User: The target is a cupin domain-containing protein from Chloroflexota: MDKTYPDPAPIVEAAAVAWSEHPRFRDIGMKSLLAADANPLAGVNIVRVPPTGVIGRHLHIKEIETVYVLSGQTMLTLGDSDYDFNVGQIVAIPAGLEHALVNTGSETVELLCIFTPPLS

The starting design is a 63-residue minibinder: REEEEEEEFEADNKERIKLFKRFKKRFLAKGDPEEQEAFKKFAERLGKRNPELFKLFMKKLKQ

Folding the sequences together gives this model.
């Protein structure tokens, strides 16, 4: 088996990926940066939450979700606890733990979301 | 007819209202002026961006 990397390299420019509506949450934008076909061990999305927007309470049965705040200010609910969760912060949300998020600021919140393993 | 539409709107926004109440409780119960001001600004934004949801939220706070 060749130990080569594609030419040109499949480098993803996030700014060039179009926003789509989040399949699960109303008024929430999403873009898929890396899917299972590119990395079978981790899925990578960016999620966009408008001011006063909400990602409702939910869980992922088998996936750990690692979330890094690219911009904005939020309240993150993990189980029964609430946390300030703002630009530059990161958390790993265990599989099976219910979580939710509110954009508490005046700017659009953008989140880098990494799922291990990929959601689909 | 109008009651059915109101019940559907309320059901569709139940989780949002719960989260807004959690946010209110977190930022107002401690008496921190900075956090209280942050909630007031949030409520203002909600009223501008989603007036019907804001009305529902205020109604549920009176309950």
């Amino acid at each position: 088996m060749d130990k080569t990397y594609p030419d040109p390299a499949p480098i993803v420019e996030a700014a060039a990926v179009a926003w789509s509506e989040h399949p699960r949450f109303r008024d929430i934008g999403m873009k898929s940066l890396l899917a299972a076909d590119a990395n079978p061990l981790a899925g990578v999305n960016i999620v966009r939450v408008p001011p006063t927007g909400v990602i409702g309470r939910h869980l992922h049965i088998k996936e750990i979700e690692t979330v890094y705040v690219l911009s904005g200010q939020t309240m993150l609910t993990l189980g029964d606890s609430d946390y300030d969760f703002n630009v530059g912060q990161i958390v790993a949300i265990p599989a099976g733990l219910e979580h939710a998020l509110v954009n508490t600021g005046s700017e659009t919140v953008e989140l880098l979301c990494i799922f291990t393993p990929p959601l689909s | 007819r109008e009651e059915e539409e109101e019940e559907e709107f309320e059901a569709d926004n139940k989780e949002r209202i719960k989260l807004f109440k959690r946010f209110k409780k977190r930022f107002l119960a401690k008496g921190d002026p900075e956090e209280q001001e942050a909630f007031k600004k949030f409520a203002e934004r909600l009223g501008k961006r989603n007036p019907e949801l804001f009305k529902l939220f205020m109604k549920k706070l009176k309950q």

How does it sit on the target?

Reply: Two helices lie against the target's strands and loops. The binder's L19, F20, F23, F42 and L46 cover a patch formed by target T52, V54, M75, A100, V102 and T104. Binder R22 and R26 form salt bridges with target D82 and D84, while binder R45 and R49 hydrogen-bond to loop backbone. All structures and binding outcomes here are computed, not measured.

User: Might the A38M variant be expected to bind the target more poorly?

Reply: Yes, far poorer binding is expected. Binder A38, in helix 2, has no steady target contact, and the methionine variant cannot be placed reliably. The contacts don't explain the loss.

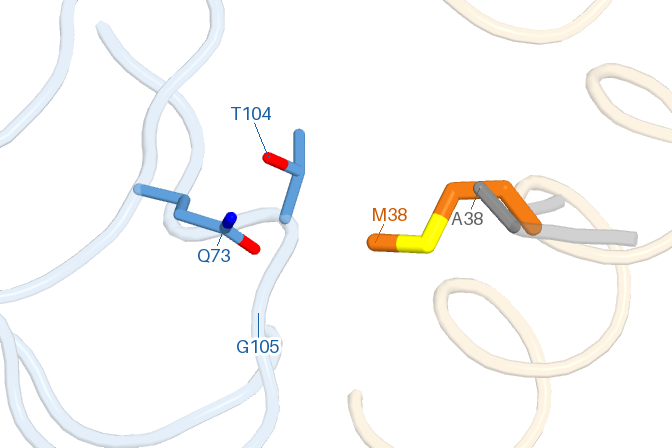
A38M overlaid on the earlier pose near target Q73, T104 and G105, with the old side chain gray, the new one orange and target residues blue. Each close-up shows one of several predicted models, with close polar atoms joined by dashes; the description keeps to bonds found in a majority of the models.

User: How is the thermodynamic favorability of binding affected by R26H, E34A and F42A?

Reply: It is predicted to fall sharply, leaving no dependable pose. Binder R26 loses the charge that pairs with target D84, and F42 loses the ring covering target T52, V102 and T104. E34 has no steady contact to lose, but the substitutions' effects cannot be separated.

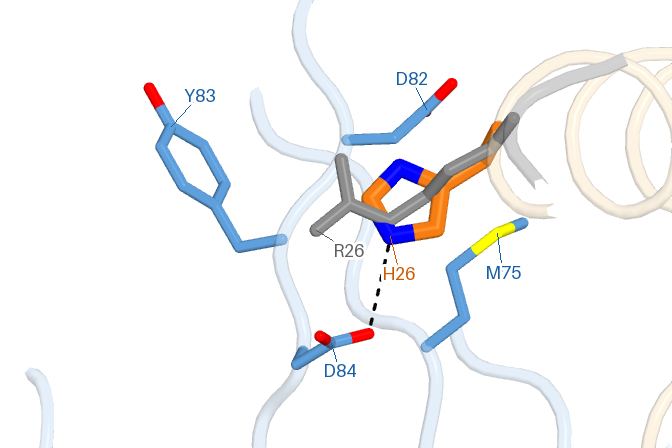
R26H beside target M75, D82, Y83 and D84.

User: After R16F, R26L, F42Y and R45L, how well does this binder bind?

Reply: Probably far less well, and its modelled placement is uncertain. Leucine side chains cannot reproduce binder R26's salt bridge or R45's hydrogen bonds to the backbone of target T104 and G105. The changes facing target V54 and V102, at binder positions 16 and 42, may also contribute.

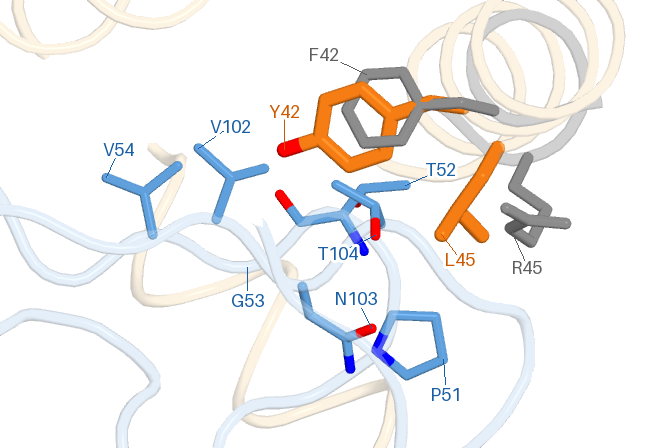
R45L and F42Y overlaid on the earlier pose, near target P51, T52, V102 and T104.

User: Up, down or flat: how do L19A, E35K and A38M affect binding?

Reply: Up, by prediction, making this the best design so far. Binder position 19 trades target A100 and V102 for V54. K35 forms a salt bridge with target D84, which the original glutamate's charge would not suit, and binder R16 gains a salt bridge with target D27 and a hydrogen bond to target R26's backbone. M38 makes no steady contact. All three substitutions carry forward, including A38M despite its poor showing alone, and none can take sole credit.

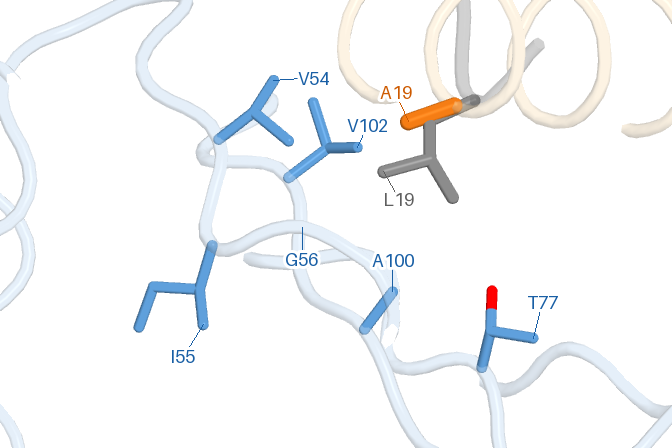
L19A near target V54, A100 and V102.

User: Might adding R16Q, F42M, R45L and L46Q weaken binding?

Reply: Yes, much weaker binding is expected, with no clear docking position. Binder position 16 loses the charge facing target D27, and 45 loses its hydrogen-bonding group. Beside target T52, a ring becomes a flexible chain and a leucine turns polar. Any of these could matter.

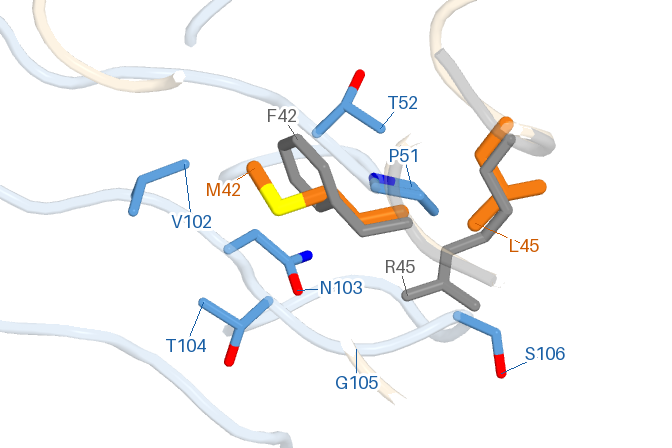
F42M and R45L near target T52, V102 and T104 to S106.

User: What do R22N, R26S and R45Q do to the favorability of binding?

Reply: It goes down in the prediction. Binder N22 hydrogen-bonds to target T77 and D82, and S26 to target D82, but both arginine salt bridges are gone. Binder Q45 leaves the loop around target G105 for P51 and T52, and binder R16 and F42 also lose contacts. Shorter, neutral side chains seem collectively a poorer match.

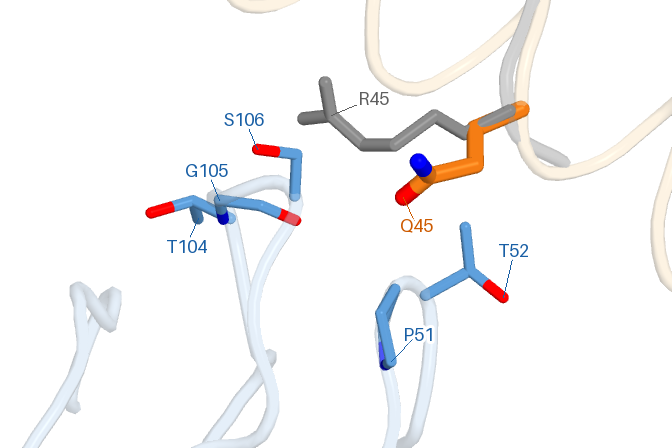
R45Q among target P51, T52 and T104 to S106.

User: After R26E, F42V, R45L and L46F, how well does it bind?

Reply: Far less well, according to the prediction, which settles on no pose. Binder E26 would put negative charge beside target D82 and D84, a likely repulsion. Helix 2 also loses the F42 ring and R45's hydrogen-bonding group, while gaining bulk at 46, beside target T52.

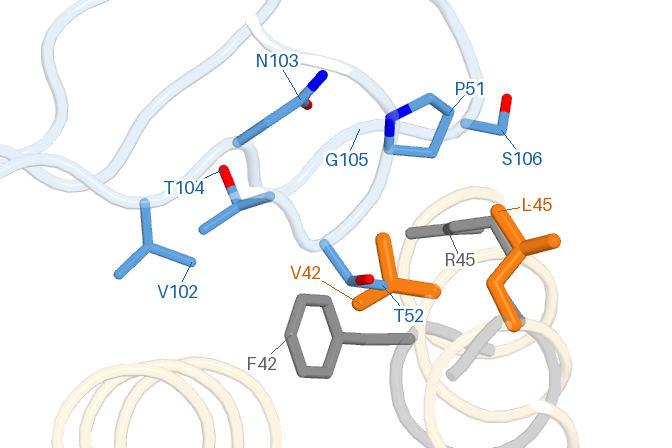
R45L and F42V near target T52, V102, T104 and G105.

User: Up, down or flat for F23M, R26V and F42Y?

Reply: Down steeply, as computed, without a trustworthy pose. The binder gives up the F23 ring against target M75 and T104 and the R26 salt bridge, and adds a hydroxyl at 42. The blame cannot be divided among them.

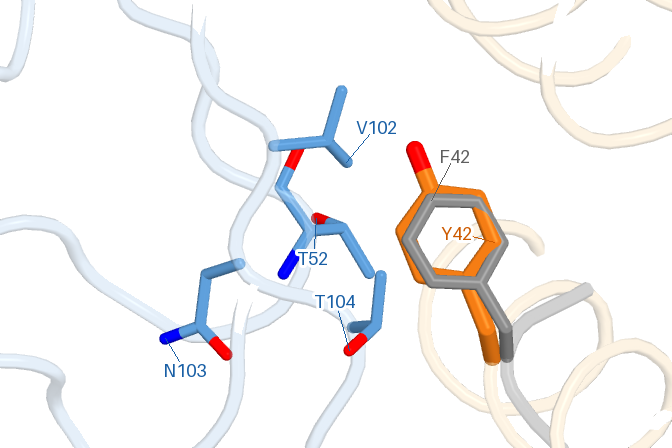
F42Y overlaid on the earlier pose, with target T52 and V102 to T104.

User: Might R16W, A19S, K35R and F42Y make binding poorer?

Reply: Yes, far poorer binding is predicted, in a different pose. Binder Y42 still meets target T52, V102 and T104, but W16 and S19 shift from target V54 toward P51 and T52, and R35 only grazes target V54. Losing the salt bridges from binder positions 16 and 35 may be part of the cost.

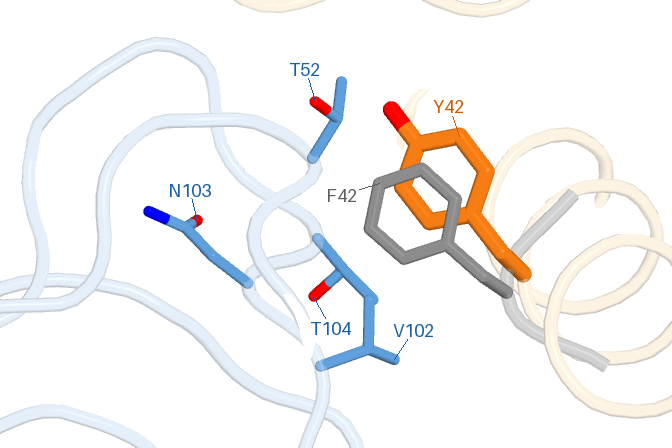
F42Y near target T52, V102 and T104, with the old binder overlaid on the new pose.

User: How does binding favorability respond to R26M, R45Y and L46F?

Reply: It is computed to drop greatly, and no reliable arrangement emerges. Methionine cannot keep binder R26's polar links to target D82 and D84. Rings at binder 45 and 46 may also fit poorly around target G105 and T52.

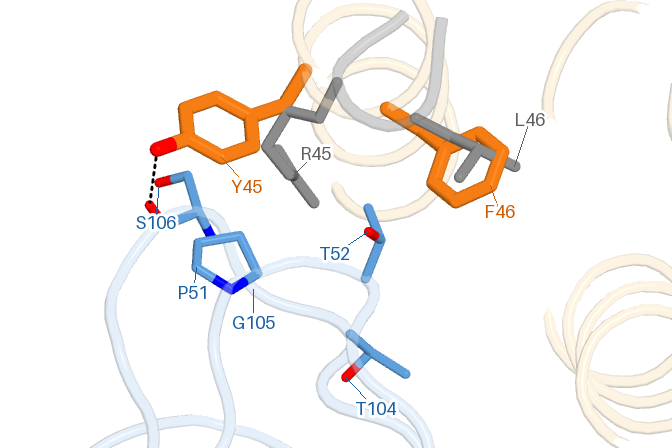
R45Y and L46F near target P51, T52 and T104 to S106.

User: After F20E, F23D and K35G, how well does it bind?

Reply: Probably much less well, with the modelled position unresolved. Acids replace the binder rings that cover target V54, M75 and T104, and burying charge there is likely costly. Glycine also removes the binder's K35 salt bridge and may loosen helix 2.

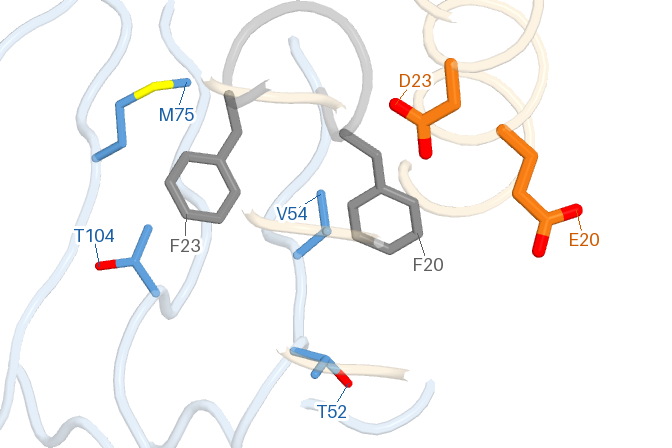
F20E and F23D overlaid on the earlier pose, near target T52, V54, M75 and T104.

User: Up, down or flat for F42A alone?

Reply: Down, by a large predicted margin, with no convincing pose. This round isolates binder F42, whose ring lies across target T52, V102 and T104. Their methyl groups offer a nonpolar surface that alanine is presumably too small to cover.

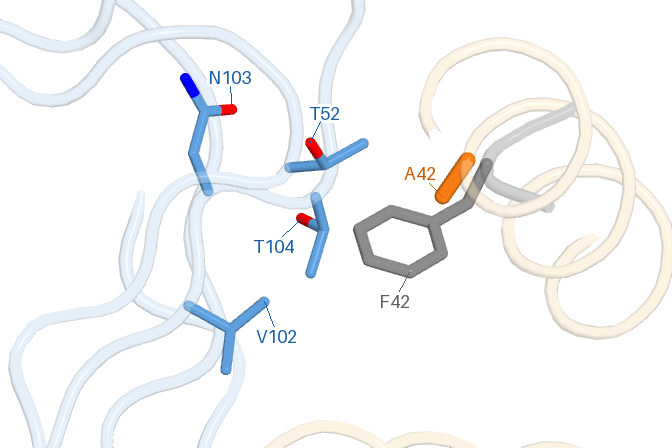
F42A facing target T52 and V102 to T104.

User: Might F27A be expected to bind more poorly?

Reply: No, it is predicted to bind better, and it becomes the best design so far. Binder F27 only brushes target D84 and alanine makes no steady contact, so the contacts leave the gain unexplained.

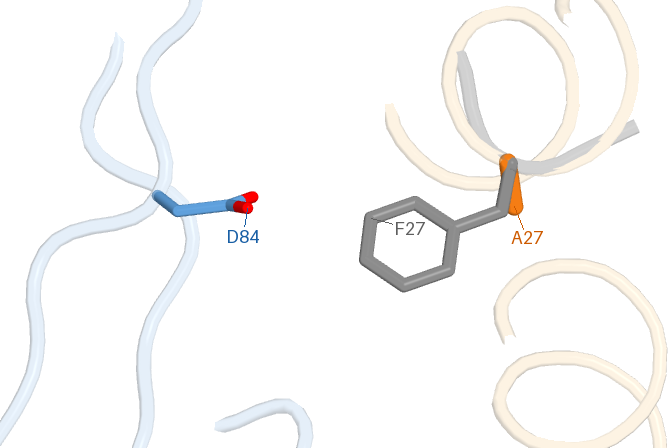
F27A near target D84.

User: How is the favorability of binding affected by D12H?

Reply: It is essentially unaffected in the prediction, so D12 stays. The binder's aspartate scarcely reaches target R26. The histidine variant hydrogen-bonds to that residue through its own backbone, with no evident benefit.

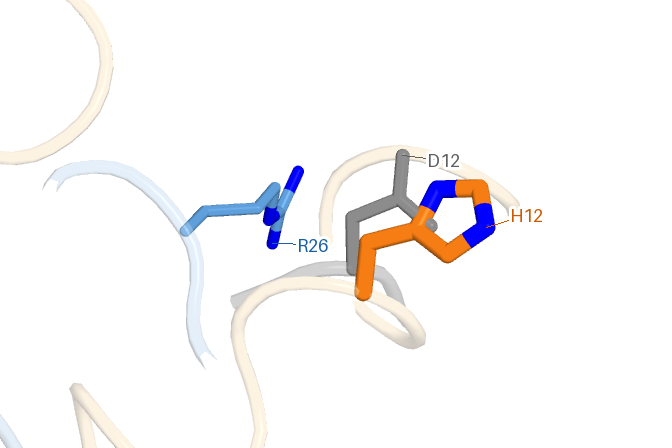
D12H beside target R26.

User: After D12Y, R22K and K35M, how well does it bind?

Reply: Far less well is the prediction, and its placement is doubtful. Binder M35 cannot form a salt bridge with target D84. K22 keeps its charge but may miss arginine's links to target D82 and the D80 backbone, while Y12 adds bulk near target R26.

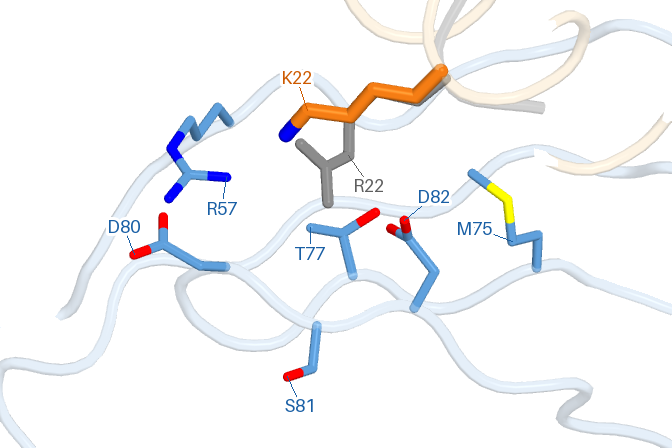
R22K overlaid on the earlier pose, near target R57, T77, D80 and D82.

User: Up, down or flat for E8A?

Reply: Flat, as modelled, so the best design so far is unchanged. Neither side chain at binder position 8 makes steady contact with the target.

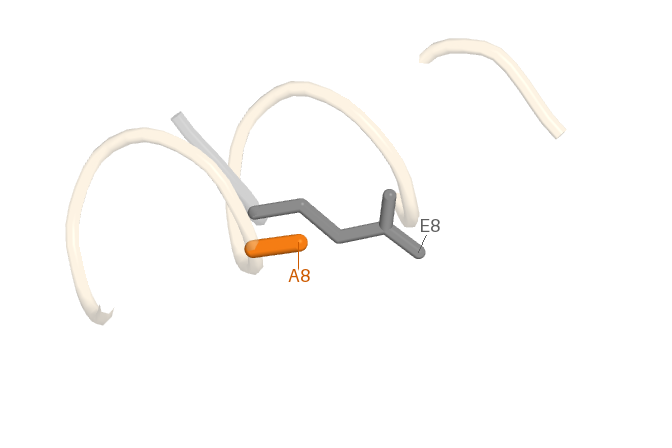
E8A, with no target residue close enough to draw.

User: Might E8A, E15D, K18E and R26H together bind more poorly?

Reply: No, better binding is expected, and all four are kept. Binder E18 forms a salt bridge with target R57, where the like-charged lysine has no steady contact. Binder D15 rests against target G56, replacing glutamate's glancing contacts. Binder H26 stays against target M75, D82 and Y83, with a hydrogen bond to D84 replacing the salt bridge. Binder F20 also regains target V102, while R22 lies against target D82, though close to the positive target R57. The new charge pair is a plausible contributor, but it is not tested alone.

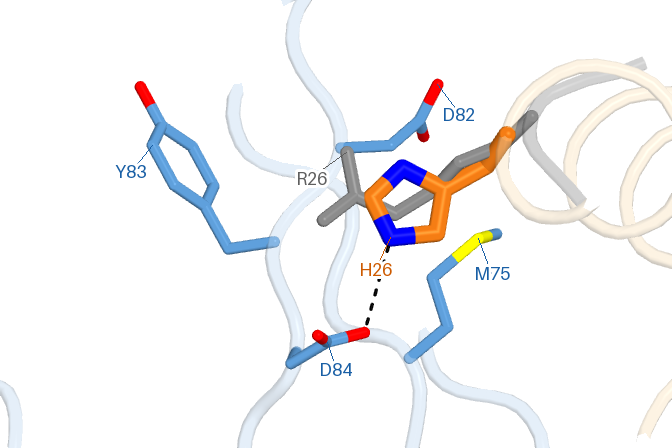
R26H against target M75, D82, Y83 and D84.

User: Which design is best overall?

Reply: The one carrying E8A, E15D, K18E, L19A, R26H, F27A, E35K and A38M, predicted to bind far better than the start, with a confidently modelled interface: REEEEEEAFEADNKDRIEAFKRFKKHALAKGDPEKQEMFKKFAERLGKRNPELFKLFMKKLKQ

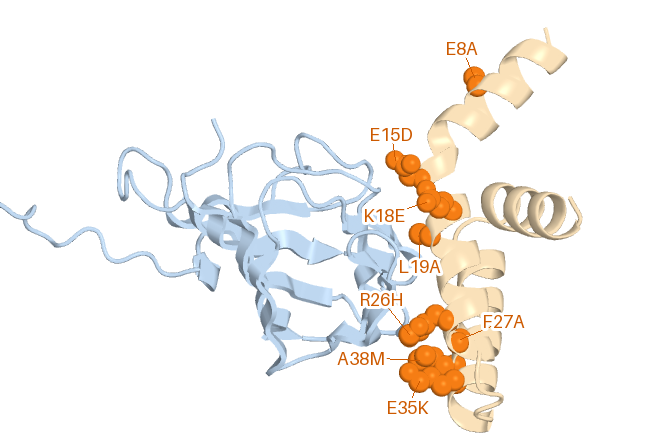
The final complex, with the target pale blue, the binder pale orange and side chains that differ from the start as orange spheres.

User: What does this target want from a binder?

Reply: The predictions favor a nonpolar center edged with complementary charges. Binder F42, over target T52, V102 and T104, has the clearest support. Binder F20, F23 and L46 extend that cover, though they are changed only in combinations. Small alanines suit binder positions 19 and 27.

Around the edge, the favored design pairs binder R16 with target D27, E18 with target R57, R22 with target D82 and K35 with target D84. Binder 26 accommodates arginine or histidine, both able to hydrogen-bond to target D84, and binder R45 and R49 hold loop backbone.

The predictions argue against shrinking F42, and against combinations that put acids on the nonpolar patch or strip away the surrounding salt bridges and hydrogen bonds.